Mutational analysis of a minibinder designed against a Chitinibacteraceae transcriptional antiterminator

Target sequence, possibly a single domain of the protein: MTDYSPISCELHDYLEIACMHRYPLLVERREAPDCLGVALDVFGRHGGEYLRLSTRDGVLDVRLDNLVAITPTEEQARFGRVEYRI

Starting binder sequence: SRFEKRIVEKLLKKQAGVRERLAKGEISLNEAQREARADSKRLRKEVEKRHEENPGEVSEARAFAIKEKLLNMIIAFNKQLKALAEELAAQ

Predicted starting complex, target first:
Amino acid sequence: MTDYSPISCELHDYLEIACMHRYPLLVERREAPDCLGVALDVFGRHGGEYLRLSTRDGVLDVRLDNLVAITPTEEQARFGRVEYRI
Amino acid sequence: SRFEKRIVEKLLKKQAGVRERLAKGEISLNEAQREARADSKRLRKEVEKRHEENPGEVSEARAFAIKEKLLNMIIAFNKQLKALAEELAAQ
């Protein structure tokens, strides 16, 4: 059982920006391979908060405390690689 | 526009309430920032709904601009909340 640790407000803001602009993100994760997907939503659900991504293999929900970093792959994105800490 | 002004006024009113409660010690910084983020998200959903119901009044491009404004307002507000909390702790 892993306690969910909420991320900082600033780190939430980057996810909100990504979702509003529908940025494709390179998502680095704890204990899982990197994945590439378009940011769709950030939401709360059963035991935590999640980032919903549209990936080549379908919709993927990543729990926010499992994020290591996100990097928009669009050249005109408002931010670059952002590190998340758990 | 009249709709945009009303939405912005709603957010400012909610922000004023959150700021006051933080200043009074009724909520923590984390609680204030979480509430402020939820307020902004709720209003951004209201903008989307108005566009869906009345696309002639609020175009897709206009709805996006209003939502972006609301998001930027709350990002700035949360920084102000952090600064306020730090100021209060120093007193």

The site comprised the target's helical residues Cys9, Glu10, His12, Asp13, Glu16, Ile17, Met20 and His21, strand residues Asp41, Val42, Phe43 and Glu49, and loop residues Pro6 and Arg78. The binder faced it with its second and third helices. All structures and binding outcomes here were computed, and none was measured. The starting design served as the first lead.

Following mutation of the binder's Asn72 to Glu and Ile75 to Tyr, predicted binding was severely impaired. In helix 3, Asn72 had hydrogen-bonded to target Arg78, and Ile75 had rested on Asp13 and Ile17. The variant could not be placed reliably on the target, perhaps because the bulky tyrosine did not fit.

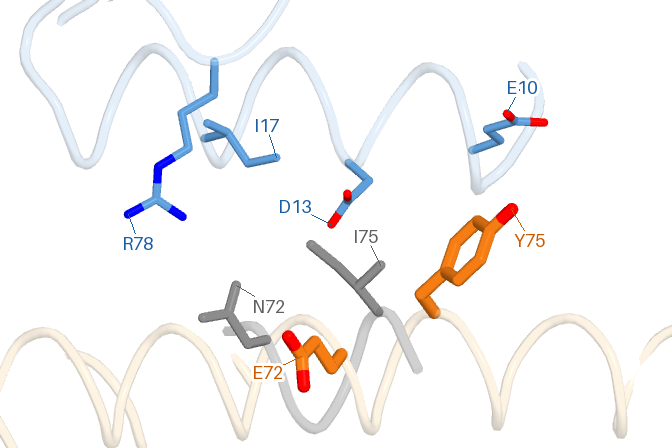
Ile75 to Tyr and Asn72 to Glu, with old side chains in gray, new ones in orange, and target Glu10, Asp13, Ile17 and Arg78 in blue. The close-ups each come from a single predicted structure, whose polar contacts are dashed; the discussion ignores those that don't recur across predictions.

Once Arg37 to Lys and Ile75 to Val were introduced, the modelled interaction weakened sharply. Arg37, in helix 2, had lain against target His12. No dependable pose remained. Both mutations were conservative, but lysine lacks arginine's flat guanidinium group and valine is a carbon smaller than isoleucine, so either could have loosened the packing.

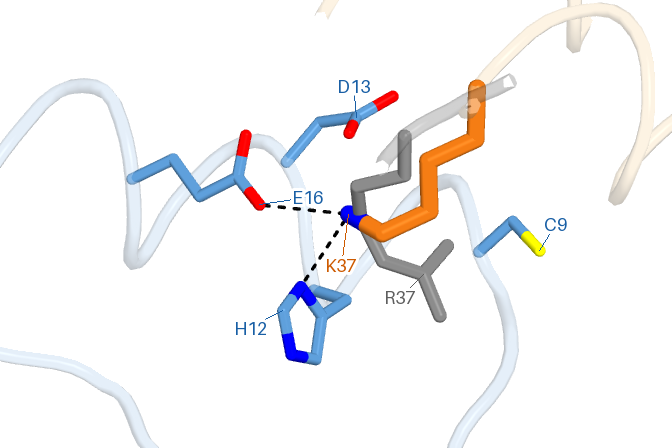
Arg37 to Lys, with target Cys9, His12, Asp13 and Glu16.

The variant with Glu68 to Asp and Leu71 to Glu was predicted to fall far behind the current lead. In helix 3, Glu68 had touched target Met20 and formed a salt bridge with Arg78, while Leu71 had nestled against Glu16, Ile17 and Met20. The binding mode became uncertain. Glutamate at 71 probably suited neither the nonpolar patch nor the like charge of Glu16, and aspartate may have been too short for Arg78.

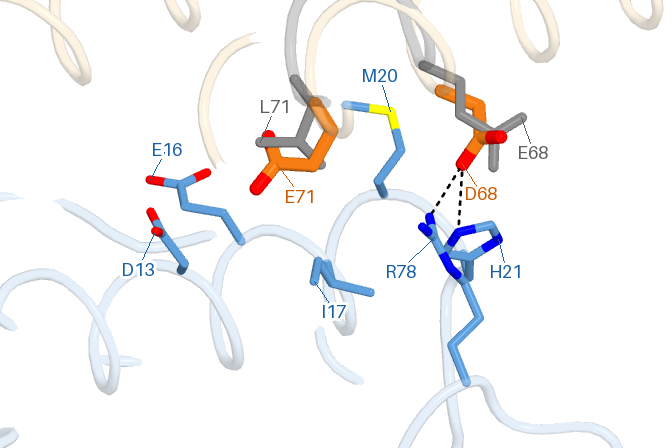
Leu71 to Glu and Glu68 to Asp, with target Asp13, Glu16, Ile17, Met20, His21 and Arg78.

Where Lys67 was changed to Leu and Leu71 to Ala, predicted affinity dropped steeply. Both helix 3 residues had contacted target Met20, and the variant had no well-defined pose. Alanine would leave much of the space filled by Leu71 empty, a loss that leucine one turn away apparently could not offset.

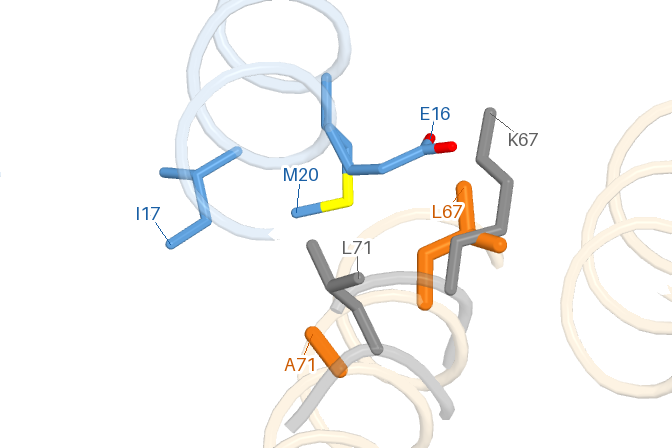
Leu71 to Ala and Lys67 to Leu, overlaid on the lead's pose, with target Glu16, Ile17 and Met20.

After Phe64 to Tyr and Leu71 to His, the complex showed much poorer computed binding. Phe64, in helix 3, had covered target Met20 and His21. The new complex was too uncertain to interpret, although both mutations brought polar groups to a largely nonpolar surface, where burying them could be costly.

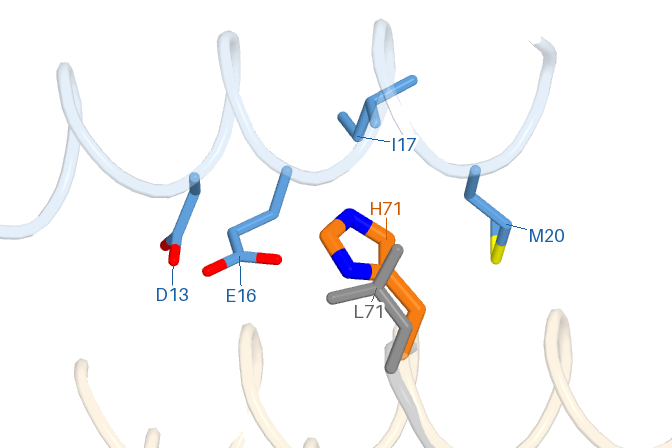
Leu71 to His, with target Asp13, Glu16, Ile17 and Met20.

With Glu68 to Met and Ile75 to Leu, the predicted interaction weakened. Met68 still touched target Met20 but could not form the salt bridge with Arg78, and Leu75 kept Asp13 while losing Ile17. The latter suggested that branching mattered at position 75, since leucine and isoleucine are the same size.

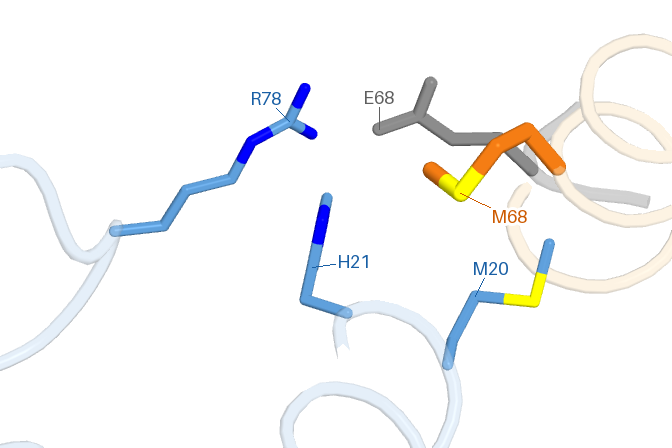
Glu68 to Met, with target Met20, His21 and Arg78.

Glu68 to Tyr with Leu71 to Val came out behind the current lead in the predictions. Tyr68 retained target Met20 without engaging Arg78, and the shorter Val71 reached only Met20. Binder Ile75 also lost touch with Ile17. A new salt bridge from binder Arg37 to Glu49 evidently did not compensate.

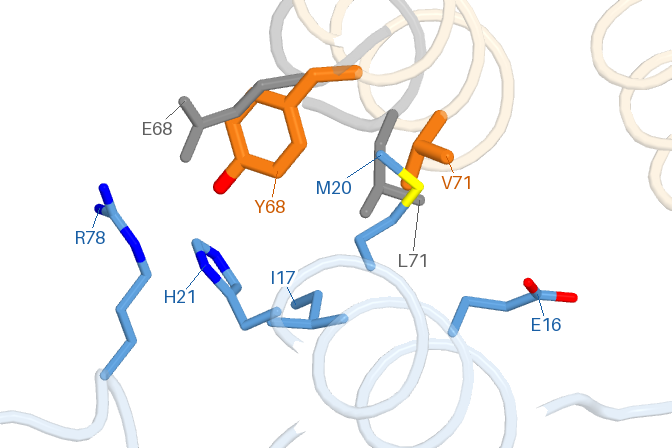
Glu68 to Tyr and Leu71 to Val, with target Glu16, Ile17, Met20, His21 and Arg78.

Where Glu68 became Gln and Leu71 became Phe, expected affinity fell heavily. No credible pose was obtained. Glutamine removed the charge facing target Arg78, and a rigid ring may have crowded the surface that leucine had fitted around Ile17 and Met20.

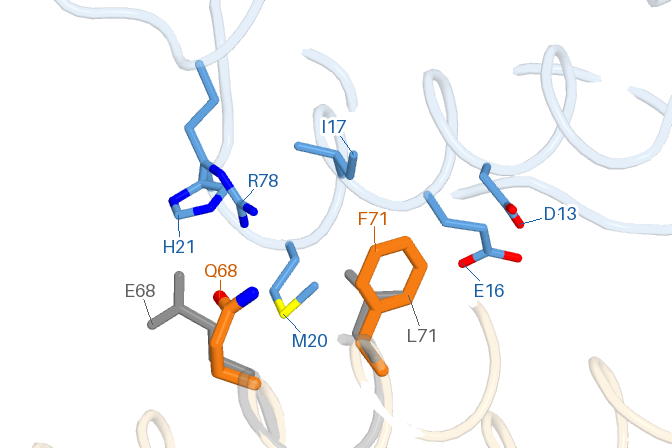
Leu71 to Phe and Glu68 to Gln, with target Asp13, Glu16, Ile17, Met20, His21 and Arg78.

Following Gln33 to Glu and Asn72 to Glu, modelled binding was impaired. Position 33, in helix 2, stayed against target Cys9, and Glu72 turned the hydrogen bond with Arg78 into a salt bridge, so the contacts did not explain the decline. Added negative charge may have been unwelcome at this acidic site. Because a pose survived with Glu72, Tyr75 became the likelier cause of the first variant's collapse.

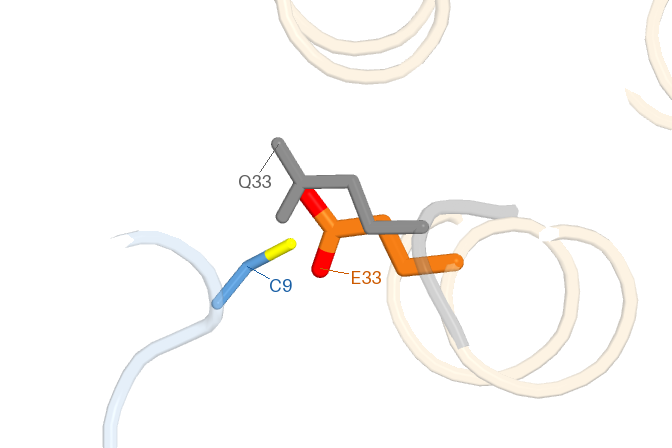
Gln33 to Glu, with target Cys9.

Once Arg37 to Lys was combined with Asn78 to Arg, the computed interaction became far weaker. The binder's Asn78, in helix 3, had sat against target Cys9. The variant lacked a reliable pose, possibly because arginine was too large there, although altered packing of position 37 on His12 could also have contributed.

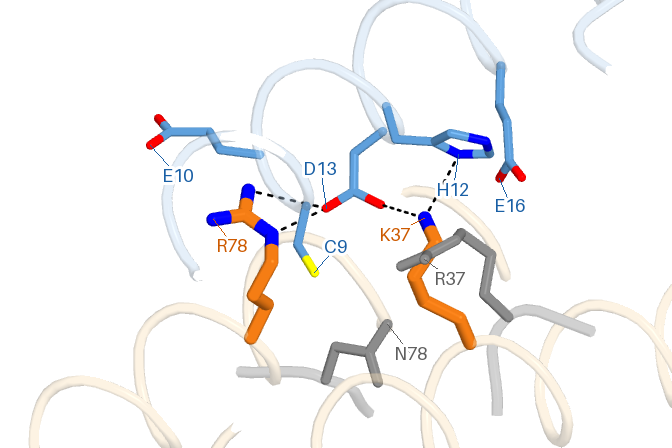
Arg37 to Lys and Asn78 to Arg, with target Cys9, Glu10, His12, Asp13 and Glu16.

The variant with Lys5 to Glu and Glu68 to Trp was predicted to come out ahead, and it became the current lead. Position 5, in helix 1, had no persistent target contact in either form. Trp68 gave up the salt bridge but spread over target Ile17, Met20 and Arg78. Its broad ring may have replaced the ion pair with packing, but the gain could not be assigned to either mutation.

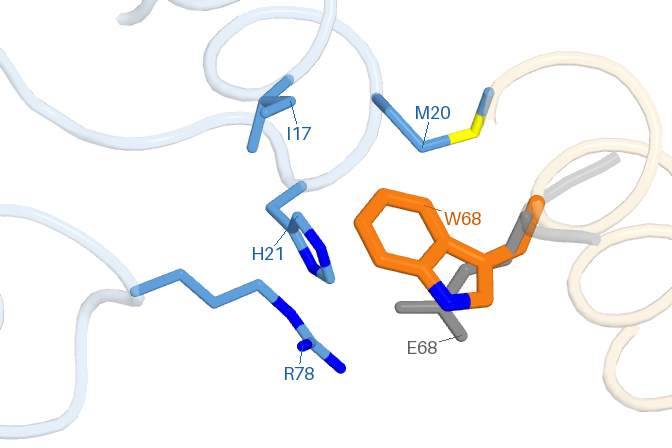
Glu68 to Trp, with target Ile17, Met20, His21 and Arg78.

Where Arg37 was changed to Phe and Lys41 to Arg, predicted affinity declined greatly. In the current lead, Arg37 lay on target His12 and paired with Glu49, while Lys41, also in helix 2, paired with Asp41 and hydrogen-bonded to the Val42 backbone. The variant's placement was unresolved. Phenylalanine could not supply a salt bridge, and arginine may have fitted poorly where lysine's compact tip had bound.

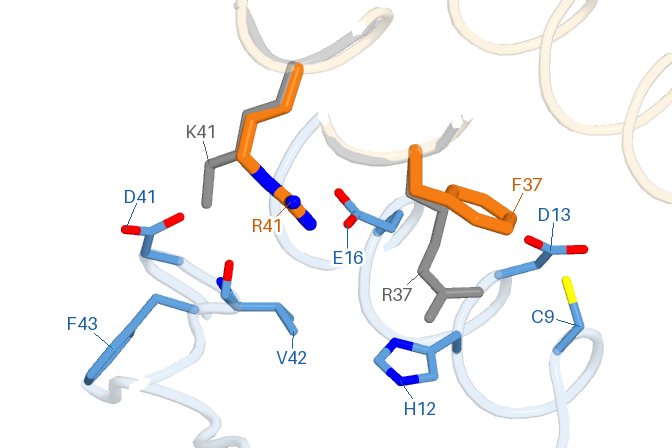
Lys41 to Arg and Arg37 to Phe, overlaid on the lead's pose, with target Cys9, His12, Asp13, Glu16, Asp41, Val42 and Phe43.

Following Gln33 to Phe and Phe64 to Leu, computed binding deteriorated severely. No trustworthy pose emerged. A ring at 33 may have crowded target Cys9, while leucine at 64 offered less surface to Met20 and His21.

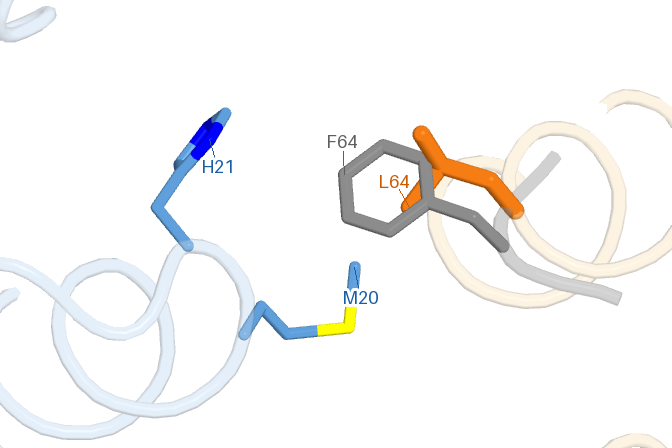
Phe64 to Leu, with target Met20 and His21.

Once Phe64 to Leu was paired with Asn78 to Phe, the modelled interaction weakened drastically. The pose was again uncertain. The shared Leu64 suggested a need for the aromatic ring, but both variants also put phenylalanine beside target Cys9, which was an equally plausible cause.

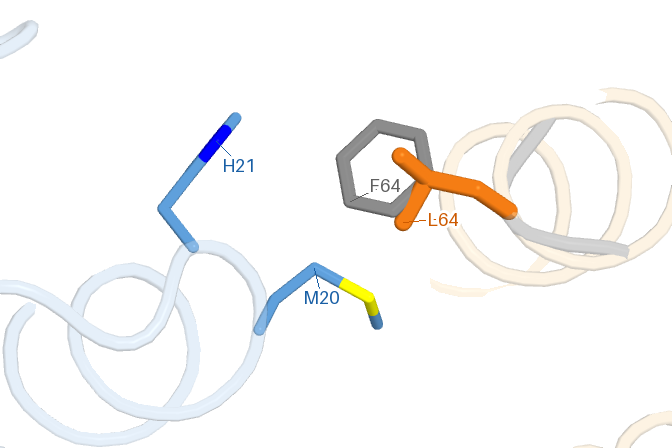
Phe64 to Leu, overlaid on the lead's pose, with target Met20 and His21.

Gln15 to Met with Trp68 to Glu was predicted to surpass the current lead, and replaced it. The restored Glu68 lost target Ile17, kept Met20 and recovered the Arg78 salt bridge. Position 15, in helix 1, made no lasting target contact before or after. This design differed from the start only by Glu5 and Met15, so together they accounted for its advantage over the start, perhaps through helix stability or overall charge.

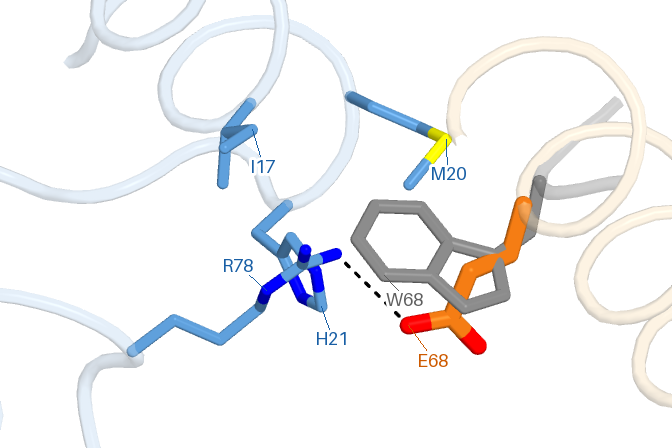
Trp68 to Glu, with target Ile17, Met20, His21 and Arg78.

Where Lys14 was changed to Met and Ile74 to Lys, predicted affinity climbed, and both mutations were carried forward. Position 14, in helix 1, remained without a steady target contact, as Ile74 in helix 3 had been. Lys74, however, formed salt bridges with target Asp13 and Glu16, and binder Arg37 regained its pairing with Glu49. A long, positive side chain meeting neighbouring acids was the likeliest explanation, although Met14 was not tested separately.

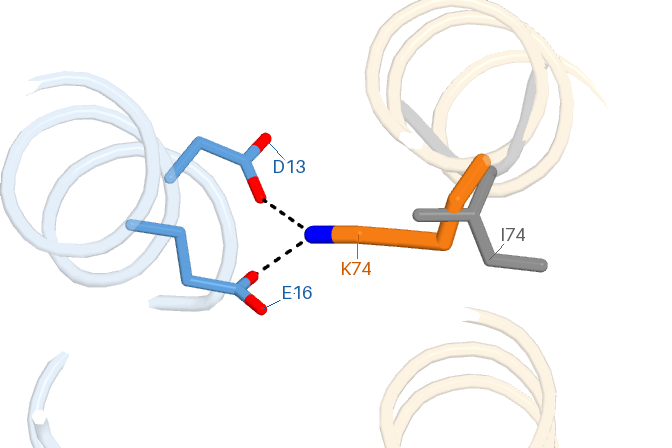
Ile74 to Lys, with target Asp13 and Glu16.

Following Lys67 to Met and Glu68 to Lys, predicted binding was reduced. Position 67 only grazed target Met20 in both this variant and the current lead. Lys68 kept its Met20 contact, but replaced the salt bridge with a like charge near Arg78, which probably caused the decline.

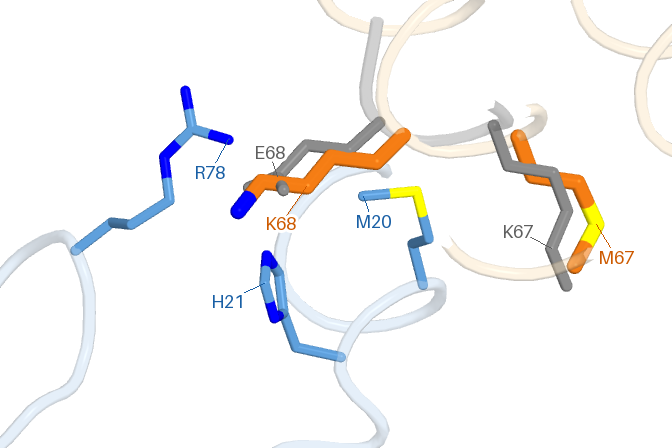
Glu68 to Lys and Lys67 to Met, with target Met20, His21 and Arg78.

Once Arg34 to Leu and Arg37 to Lys were introduced, the computed interaction weakened. In helix 2, Arg34 had formed a salt bridge with target Glu49, whereas Leu34 found no stable partner. Lys37 kept the His12 packing and Glu49 pairing but lost arginine's hydrogen bond to His12. Either loss could have mattered, though Lys37 was compatible with a defined pose in this background.

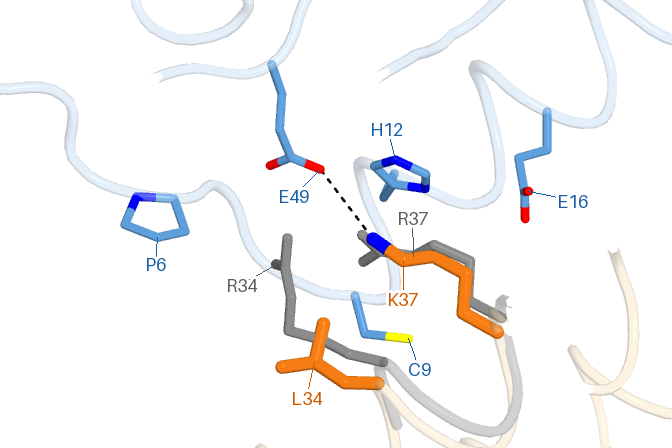
Arg37 to Lys and Arg34 to Leu, with target Pro6, Cys9, His12, Glu16 and Glu49.

The best design overall carried Lys5 to Glu, Lys14 to Met, Gln15 to Met and Ile74 to Lys. It was predicted to bind far better than the start, with a confidently modelled interface.

Final binder sequence: SRFEERIVEKLLKMMAGVRERLAKGEISLNEAQREARADSKRLRKEVEKRHEENPGEVSEARAFAIKEKLLNMKIAFNKQLKALAEELAAQ

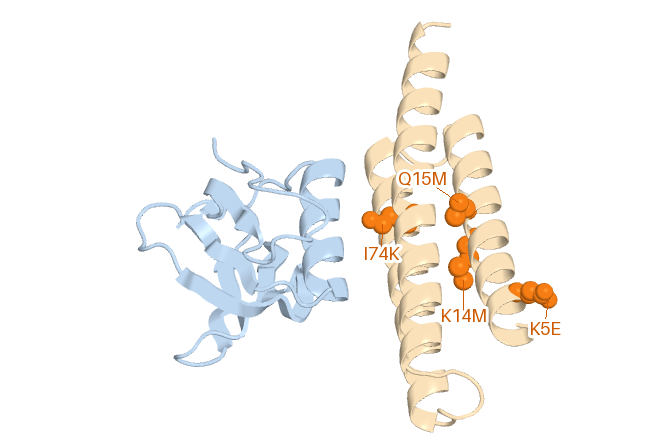
The final complex, with the target in pale blue, the binder in pale orange and side chains differing from the start as orange spheres.

The predictions favored a closely fitting nonpolar core of binder Phe64, Leu71 and Ile75 over target Ile17, Met20 and His21. Every variant altering these positions fared worse, although each carried a second mutation. Around this core, they favored positive side chains facing the target's acids: Arg34 and Arg37 at Glu49, Lys41 at Asp41, Arg44 at Glu16, and Lys74 at Asp13 and Glu16. Lys82 also paired with Glu10 in the final model, but neither it nor Arg44 was varied. Target Arg78 was well served by binder Glu68 and Asn72, with tryptophan a workable alternative at 68, and Cys9 by the modest, neutral Gln33 and Asn78. The predictions argued against resizing the core or making it polar, placing bulk beside Cys9, putting positive charge opposite Arg78, and giving up the arginines directed at Glu49.